The target is a DUF1971 domain-containing protein from an uncultured Roseobacter sp.

Target sequence: MPEGLQKYRETPPFTADDVPPSLLRDHATKEGVWACVCVTDGRISLHIVDDDVEQMHELSSGEKYLVAPMLRHRVALSEDAVFHIEFLQKALESDDDPHD

Starting antibody Fv, numbered sequentially along each chain: VH: EVQLQESGPSLVKPSQTLSLTCSVTGDFDSDDDWSWIRKFPGNKLEYMGYILYLGITAYHPSLKSRISITRDTSKNQYYLQLNSVTTEDTATYYCASDQPLVWGAGTTVTVSS VL: DIVLTQSPATLSVTPGDSVSLSCRASQSVEDHLHWYQQKSHESPRLLIKYVSNLASGIPSRFSGSGSGTDFTLSINSVETEDFGMYFCQQQHHYVETFGGGTKLEIK

The predicted pose of the binder on its target:
Amino acid sequence: MPEGLQKYRETPPFTADDVPPSLLRDHATKEGVWACVCVTDGRISLHIVDDDVEQMHELSSGEKYLVAPMLRHRVALSEDAVFHIEFLQKALESDDDPHD
Amino acid sequence: EVQLQESGPSLVKPSQTLSLTCSVTGDFDSDDDWSWIRKFPGNKLEYMGYILYLGITAYHPSLKSRISITRDTSKNQYYLQLNSVTTEDTATYYCASDQPLVWGAGTTVTVSS
Amino acid sequence: DIVLTQSPATLSVTPGDSVSLSCRASQSVEDHLHWYQQKSHESPRLLIKYVSNLASGIPSRFSGSGSGTDFTLSINSVETEDFGMYFCQQQHHYVETFGGGTKLEIK
Repeated sequence: MPEGLQKYRETPPFTADDVPPSLLRDHATKEGVWACVCVTDGRISLHIVDDDVEQMHELSSGEKYLVAPMLRHRVALSEDAVFHIEFLQKALESDDDPHD
Repeated sequence: EVQLQESGPSLVKPSQTLSLTCSVTGDFDSDDDWSWIRKFPGNKLEYMGYILYLGITAYHPSLKSRISITRDTSKNQYYLQLNSVTTEDTATYYCASDQPLVWGAGTTVTVSS
Repeated sequence: DIVLTQSPATLSVTPGDSVSLSCRASQSVEDHLHWYQQKSHESPRLLIKYVSNLASGIPSRFSGSGSGTDFTLSINSVETEDFGMYFCQQQHHYVETFGGGTKLEIK
């Protein structure tokens, strides 16, 4: 995980019945924005598409996956899946601490 | 800098749909996220919901059954619909950008017979 | 929902006094706590984001502190333009919530 990430938004929980359709198709966050897929119930298949090579990561309850900015991805949900998304960005006004 | 202007009716009858428009001008990122917030008489603020640049919407749980937030990116307009209003929906309504939070001028809506 | 409780509800002061306004969360919001000022007939404006980071154009007499559940907005040497309402907001958990506000008024 890149150092200095700060969550700035959290979505409500989504289920198979109300997941936004855009998440089920290939999409990406804009530059500078990380997305954390956070699973609370069931299973999610997270498909990462990088340079036409597709990898799949299965996420179960309690697992998370941090998707880098601009990385194309999509999700597929089991019938009982519940998940939410946390959006993060680098803190622009963090303290000027020598350790940072 | 971004400028936000709410527009819509100032008076709506109970059981009708409240429809408001947020018009966005100035120097803004088309990939920004946008929110609706309302302030009730007595200074209570309620975050009503948002629409993200990815088209994801989220709503306050108490409003979820009757609220809709949509957009027309070709017009730089964002819309709030609130169905089946009651007098308890009387408030000043603001649209806002979410990062940094920049509030519109606000529009007062009264729900009355 | 996370409840934010602001105290006191009203704070009467003389210009030049230093004051602290409290915001307490019903559960941890980590550092995702922001402060807004709203003067009569104006829209709210951001004062402080993420507990302690002054927003652009905000005078240095404003400062913020705290973490987790207990947060403080401090104004060192209140000026006449500072009178108005002050709100805290959490953005850690869906749904975002606001505190009930503190009115800063002239004594």

All structures and binding effects described here are computed predictions, not experimental measurements.

## Step 1

Heavy-chain L52F replaces a leucine resting on target Arg9 and Phe87, and light-chain Y94L replaces a tyrosine on target Thr11 and Pro12. The pair is predicted to be damaging and is dropped. Phe52 keeps the same partners, but Leu94 reaches only Pro12, suggesting that this target loop prefers a broader side chain.

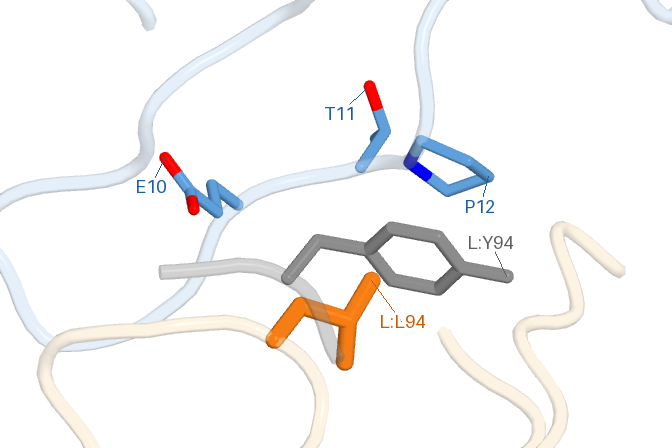
Light-chain Y94L beside target Glu10, Thr11 and Pro12, with the old side chain gray, the new one orange and the target blue. These views use one predicted model apiece and draw its polar contacts as dashes; a bond that most other predictions lack is treated as absent in the text.

## Step 2

Heavy-chain D98E and Q99D accompany light-chain Y94W. Asp98 packs and forms a salt bridge with target Arg9, Gln99 contacts target Tyr8 and Gln89, and Tyr94 covers target Thr11 and Pro12. The swaps are predicted to be tolerated, without gain, so the baseline stays. Glu98 retains the salt bridge and Trp94 the loop contacts, while Asp99 disengages. Opposing effects may cancel.

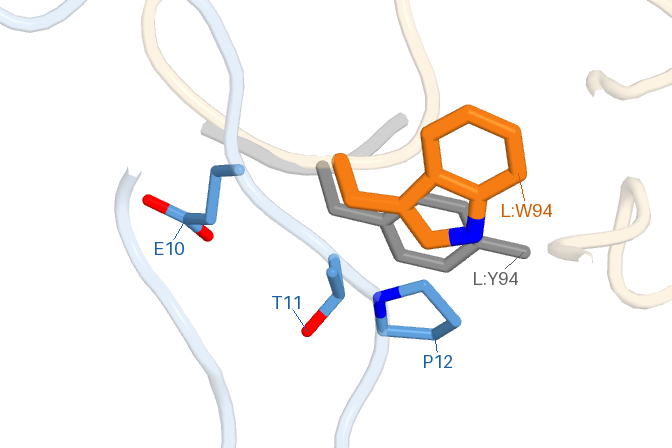
Light-chain Y94W beside target Glu10, Thr11 and Pro12.

## Step 3

Light-chain H92L and H93N replace a histidine that packs and hydrogen-bonds with target Lys7 and another that grazes target Glu10. The change is predicted to be advantageous and becomes the baseline. Leu92 keeps only its backbone hydrogen bond to Lys7, while Asn93 settles against Glu10 and light-chain Tyr94 reaches target Pro13. A closer fit along this loop may explain the gain.

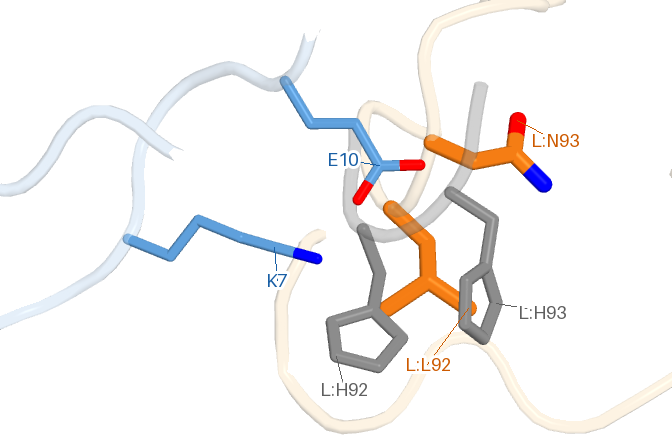
Light-chain H92L and H93N with target Lys7 and Glu10.

## Step 4

Heavy-chain L52M changes the leucine on target Arg9 and Phe87, and light-chain H32Y changes a histidine bonded to the backbone of target Lys7. Predicted to be advantageous together, both are carried forward. Met52 rests on Phe87, Tyr32 lies against Lys7, and light-chain Gln91 hydrogen-bonds to the target Tyr8 backbone. The tyrosine ring may suit the lysine's hydrocarbon stem, though neither swap is isolated.

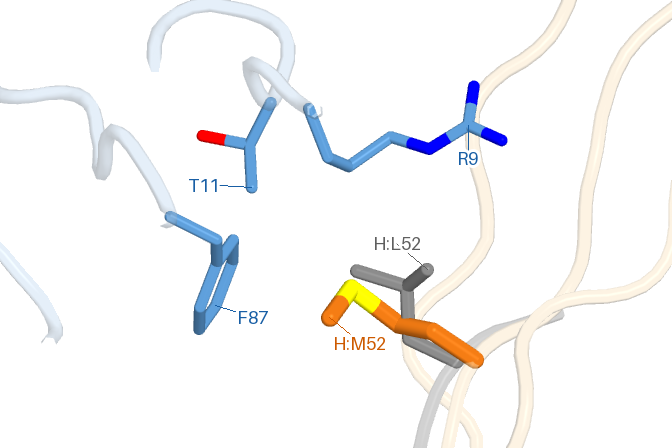
Heavy-chain L52M with target Arg9, Thr11 and Phe87.

## Step 5

Heavy-chain Y53K and Q99G remove a ring lying on target Thr29 and Phe87 and an amide bonded to target Gln89. The prediction is that this is damaging, and the baseline holds. Lys53 only brushes target Ala28, and Gly99 makes no lasting contact. Either the lost packing or the lost hydrogen bond could be responsible.

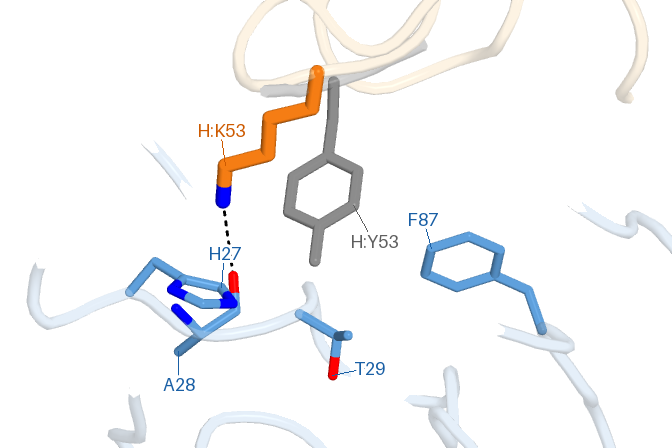
Heavy-chain Y53K near target His27, Ala28, Thr29 and Phe87.

## Step 6

Heavy-chain P100R joins light-chain Y50F and Y94W. Pro100 has no steady target contact, Tyr50 touches target Gln6 and bonds to the target Lys7 backbone, and Tyr94 spans target Thr11 to Pro13. The set is predicted to be advantageous and forms the new baseline.

Arg100 grazes target Leu92, Phe50 keeps only Gln6, and Trp94 covers Glu10 to Pro12. Heavy-chain Asp98 and Gln99 engage target Arg9 and Gln89 more closely, although light-chain Glu96 loses its salt bridge to Arg9. Better packing plausibly outweighs the lost polar contacts, but tryptophan cannot take sole credit, since it also appears in the neutral step 2.

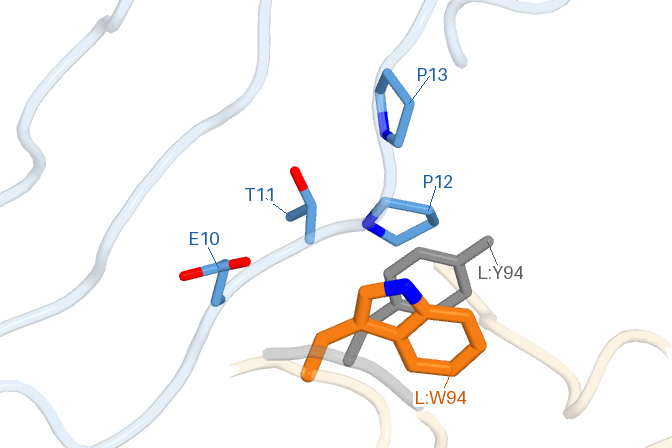
Light-chain Y94W along target Glu10, Thr11, Pro12 and Pro13.

## Step 7

Heavy-chain D98E is combined with light-chain F50Y and A55L. Asp98 packs and pairs with target Arg9, Phe50 touches target Gln6, and Ala55 has no stable partner. These swaps are predicted to be damaging and are discarded. Glu98 keeps the salt bridge without the packing, and Leu55 skims target Leu92. Tyr50 bonds to the target Lys7 backbone, but light-chain Tyr32 stops doing so. Heavy-chain Asp29 also loses its salt bridge to target Lys30, which may add to the cost.

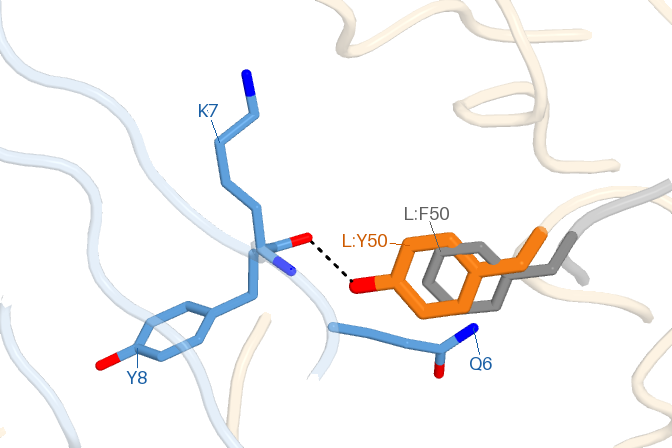
Light-chain F50Y with target Gln6, Lys7 and Tyr8.

## Step 8

Heavy-chain A58G and light-chain F50L shrink the residues against target Pro12 and Gln6, respectively. A strongly damaging effect is predicted, and neither is kept. Gly58 scarcely reaches Pro12, while Leu50 still meets Gln6. The missing methyl group and added backbone flexibility may matter, but the modest contact changes do not explain so large a loss.

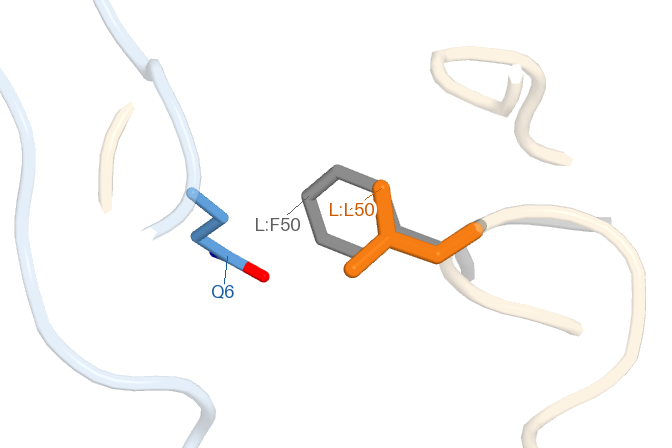
Light-chain F50L beside target Gln6.

## Step 9

Heavy-chain Y53R comes with light-chain F50Y and Q91N. The outgoing Tyr53 lies on target Thr29 and Phe87, Phe50 meets target Gln6, and Gln91 bonds to the target Tyr8 backbone. The combination is predicted to be damaging, leaving the baseline in place. Arg53 and Tyr50 bond to the backbones of target Ala28 and Lys7, respectively. These bonds apparently do not repay the lost ring packing and the bond that the shorter Asn91 fails to make.

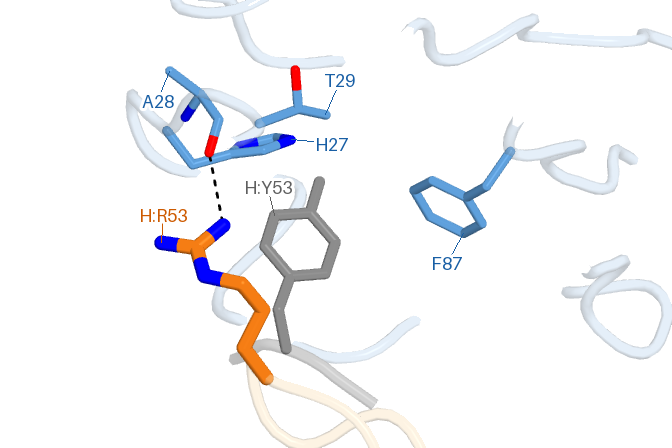
Heavy-chain Y53R near target His27, Ala28, Thr29 and Phe87.

## Step 10

Heavy-chain D33V removes a salt bridge to target Arg9, while light-chain F50Y alters the ring on target Gln6. This pair is predicted to be severely damaging and is rejected. The binding pose shifts, leaving Val33 against Arg9 and Tyr50 barely reaching target Asp100. Heavy-chain Asp32 loses target Lys30, although light-chain Glu96 pairs with Arg9 again. Other sets containing F50Y cost less, pointing to the lost Asp33 charge as the likelier cause.

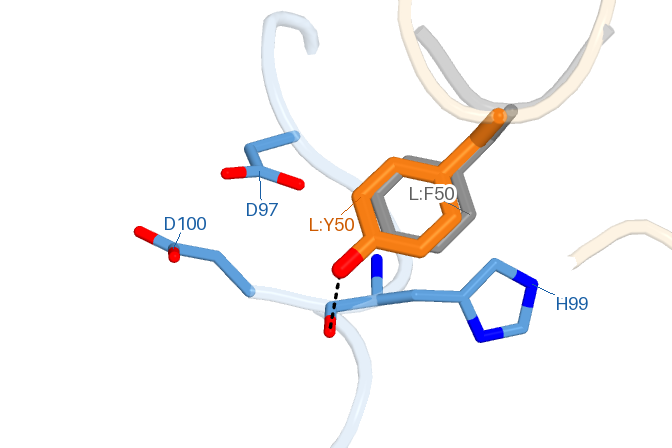
Light-chain F50Y near target Asp97, His99 and Asp100, with the old binder laid onto the new pose.

## Step 11

Heavy-chain D29S and D32E change the aspartates paired with target Lys30, and light-chain Y32N replaces a ring that packs on target Lys7 and bonds to its backbone. Predicted to be tolerated but no better, they are not adopted. Ser29 nearly leaves Lys30, Glu32 preserves its salt bridge, and Asn32 keeps the bond to Lys7. A single acidic partner may suffice for Lys30.

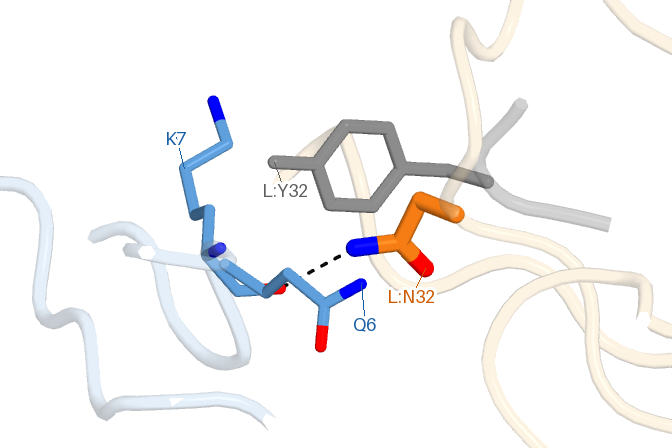
Light-chain Y32N with target Gln6 and Lys7.

## Step 12

Heavy-chain Y50L replaces a tyrosine that lies on target Arg9 and bonds to the target Glu10 backbone. Light-chain N93G replaces an asparagine that only brushes Glu10 in this baseline. Together they are predicted to be highly damaging, and both are dropped. The pose moves, with Gly93 still grazing Glu10 and Leu50 touching Arg9 but unable to make the hydrogen bond. The tyrosine probably helps position the antibody, though glycine may also loosen its loop.

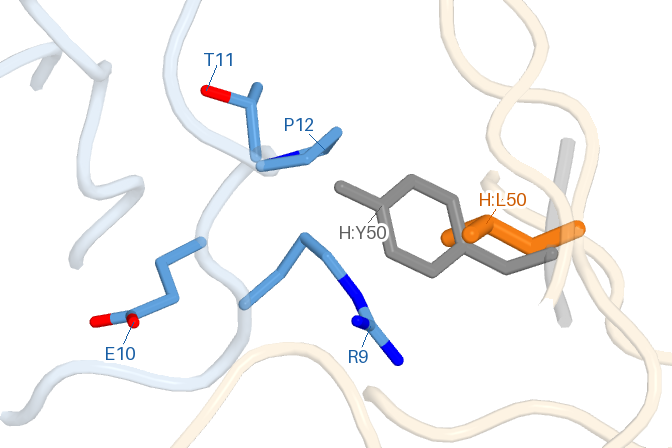
Heavy-chain Y50L with target Arg9, Glu10, Thr11 and Pro12.

## Step 13

Heavy-chain Y53L and light-chain F50Y and W94Y change the rings on target Thr29 and Phe87, on Gln6, and on Glu10 to Pro12, respectively. The baseline stays, as the set is predicted to be damaging. Leu53 only skims target Ala28, Tyr50 keeps Gln6, and Tyr94 gives up Glu10. Reduced coverage of the target is a plausible cause.

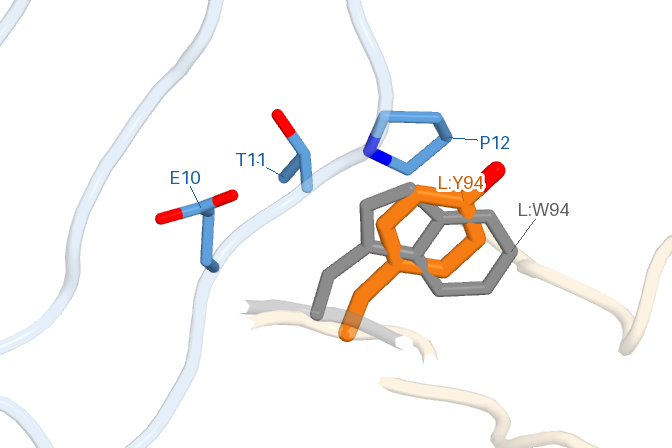
Light-chain W94Y beside target Glu10, Thr11 and Pro12.

## Step 14

Heavy-chain Y53W and I56L accompany light-chain K49G. Tyr53 rests on target Thr29 and Phe87, Ile56 on target Pro20 and Leu23, and framework Lys49 bonds to the target Leu92 backbone. The result is predicted to be damaging, so none is retained. Trp53 extends to target His27 and Ala28, bonding to the latter's backbone, but Leu56 loses Leu23 and Gly49 loses contact. Those losses could mask any benefit from the larger ring.

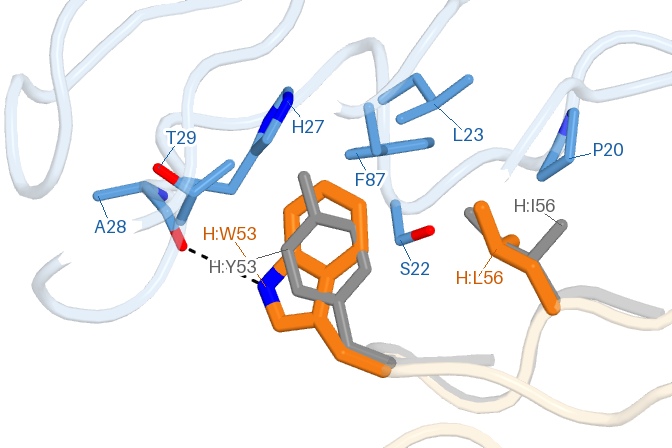
Heavy-chain Y53W and I56L with target Pro20, Ser22, Leu23, His27 to Thr29 and Phe87.

## Step 15

Heavy-chain L54T replaces a leucine against target Ser22 and His27, and light-chain K49L replaces the lysine bonded to the target Leu92 backbone. The pair is predicted to be very damaging and is set aside. Thr54 makes only a backbone hydrogen bond to Ser22, and Leu49 touches Leu92 without bonding. Heavy-chain Tyr53 also leaves target Phe87, so the disruption appears to spread beyond the swapped residues.

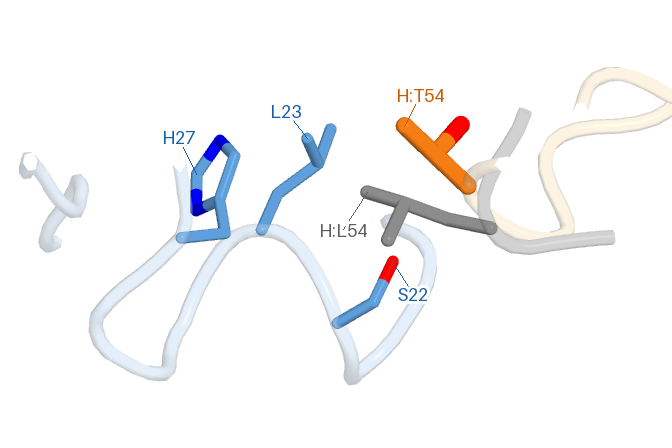
Heavy-chain L54T with target Ser22, Leu23 and His27.

## What the predictions favor

The best design is the step 6 baseline, carrying heavy-chain L52M and P100R and light-chain H32Y, Y50F, H92L, H93N and Y94W. It is predicted to bind far better than the start, with a confidently modelled interface.

Final sequence: VH: EVQLQESGPSLVKPSQTLSLTCSVTGDFDSDDDWSWIRKFPGNKLEYMGYIMYLGITAYHPSLKSRISITRDTSKNQYYLQLNSVTTEDTATYYCASDQRLVWGAGTTVTVSS VL: DIVLTQSPATLSVTPGDSVSLSCRASQSVEDYLHWYQQKSHESPRLLIKFVSNLASGIPSRFSGSGSGTDFTLSINSVETEDFGMYFCQQQLNWVETFGGGTKLEIK

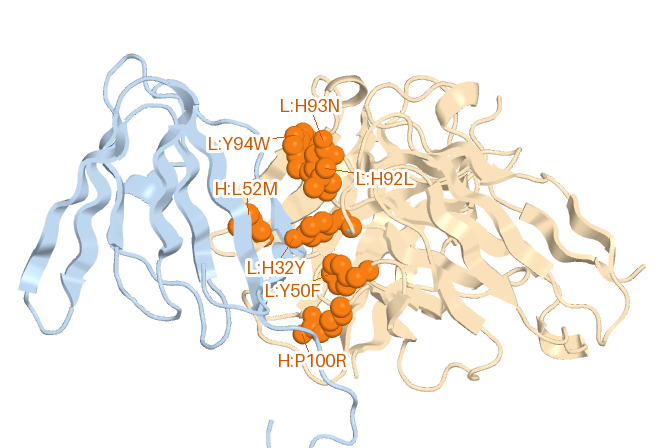
The final complex, with the target pale blue, the binder pale orange and side chains that differ from the start as orange spheres.

The predictions favor acidic partners for the target's exposed positive charges: heavy-chain Asp33 and Asp98 for Arg9, and an aspartate or glutamate at heavy-chain 32 for Lys30. They also favor hydrogen bonds to the target backbone, from heavy-chain Tyr50 to Glu10 and from light-chain residue 32, Gln91 and Lys49 to Lys7, Tyr8 and Leu92, respectively.

Around these polar contacts, the preferred side chains are aromatic or nonpolar. On the heavy chain, Met52 and Tyr53 cover target Phe87, Leu54 and Ile56 flank the target's Ser22–Leu23 helix, and Ala58 meets target Pro12. On the light chain, Phe50 meets target Gln6 and Trp94 spans target Glu10 to Pro12.

The changes to avoid are removing the charge at heavy-chain 33, losing the rings at heavy-chain 50 or 53, shrinking heavy-chain 54 or 58, and replacing light-chain Lys49. Because every step combines swaps, each of these preferences remains an inference.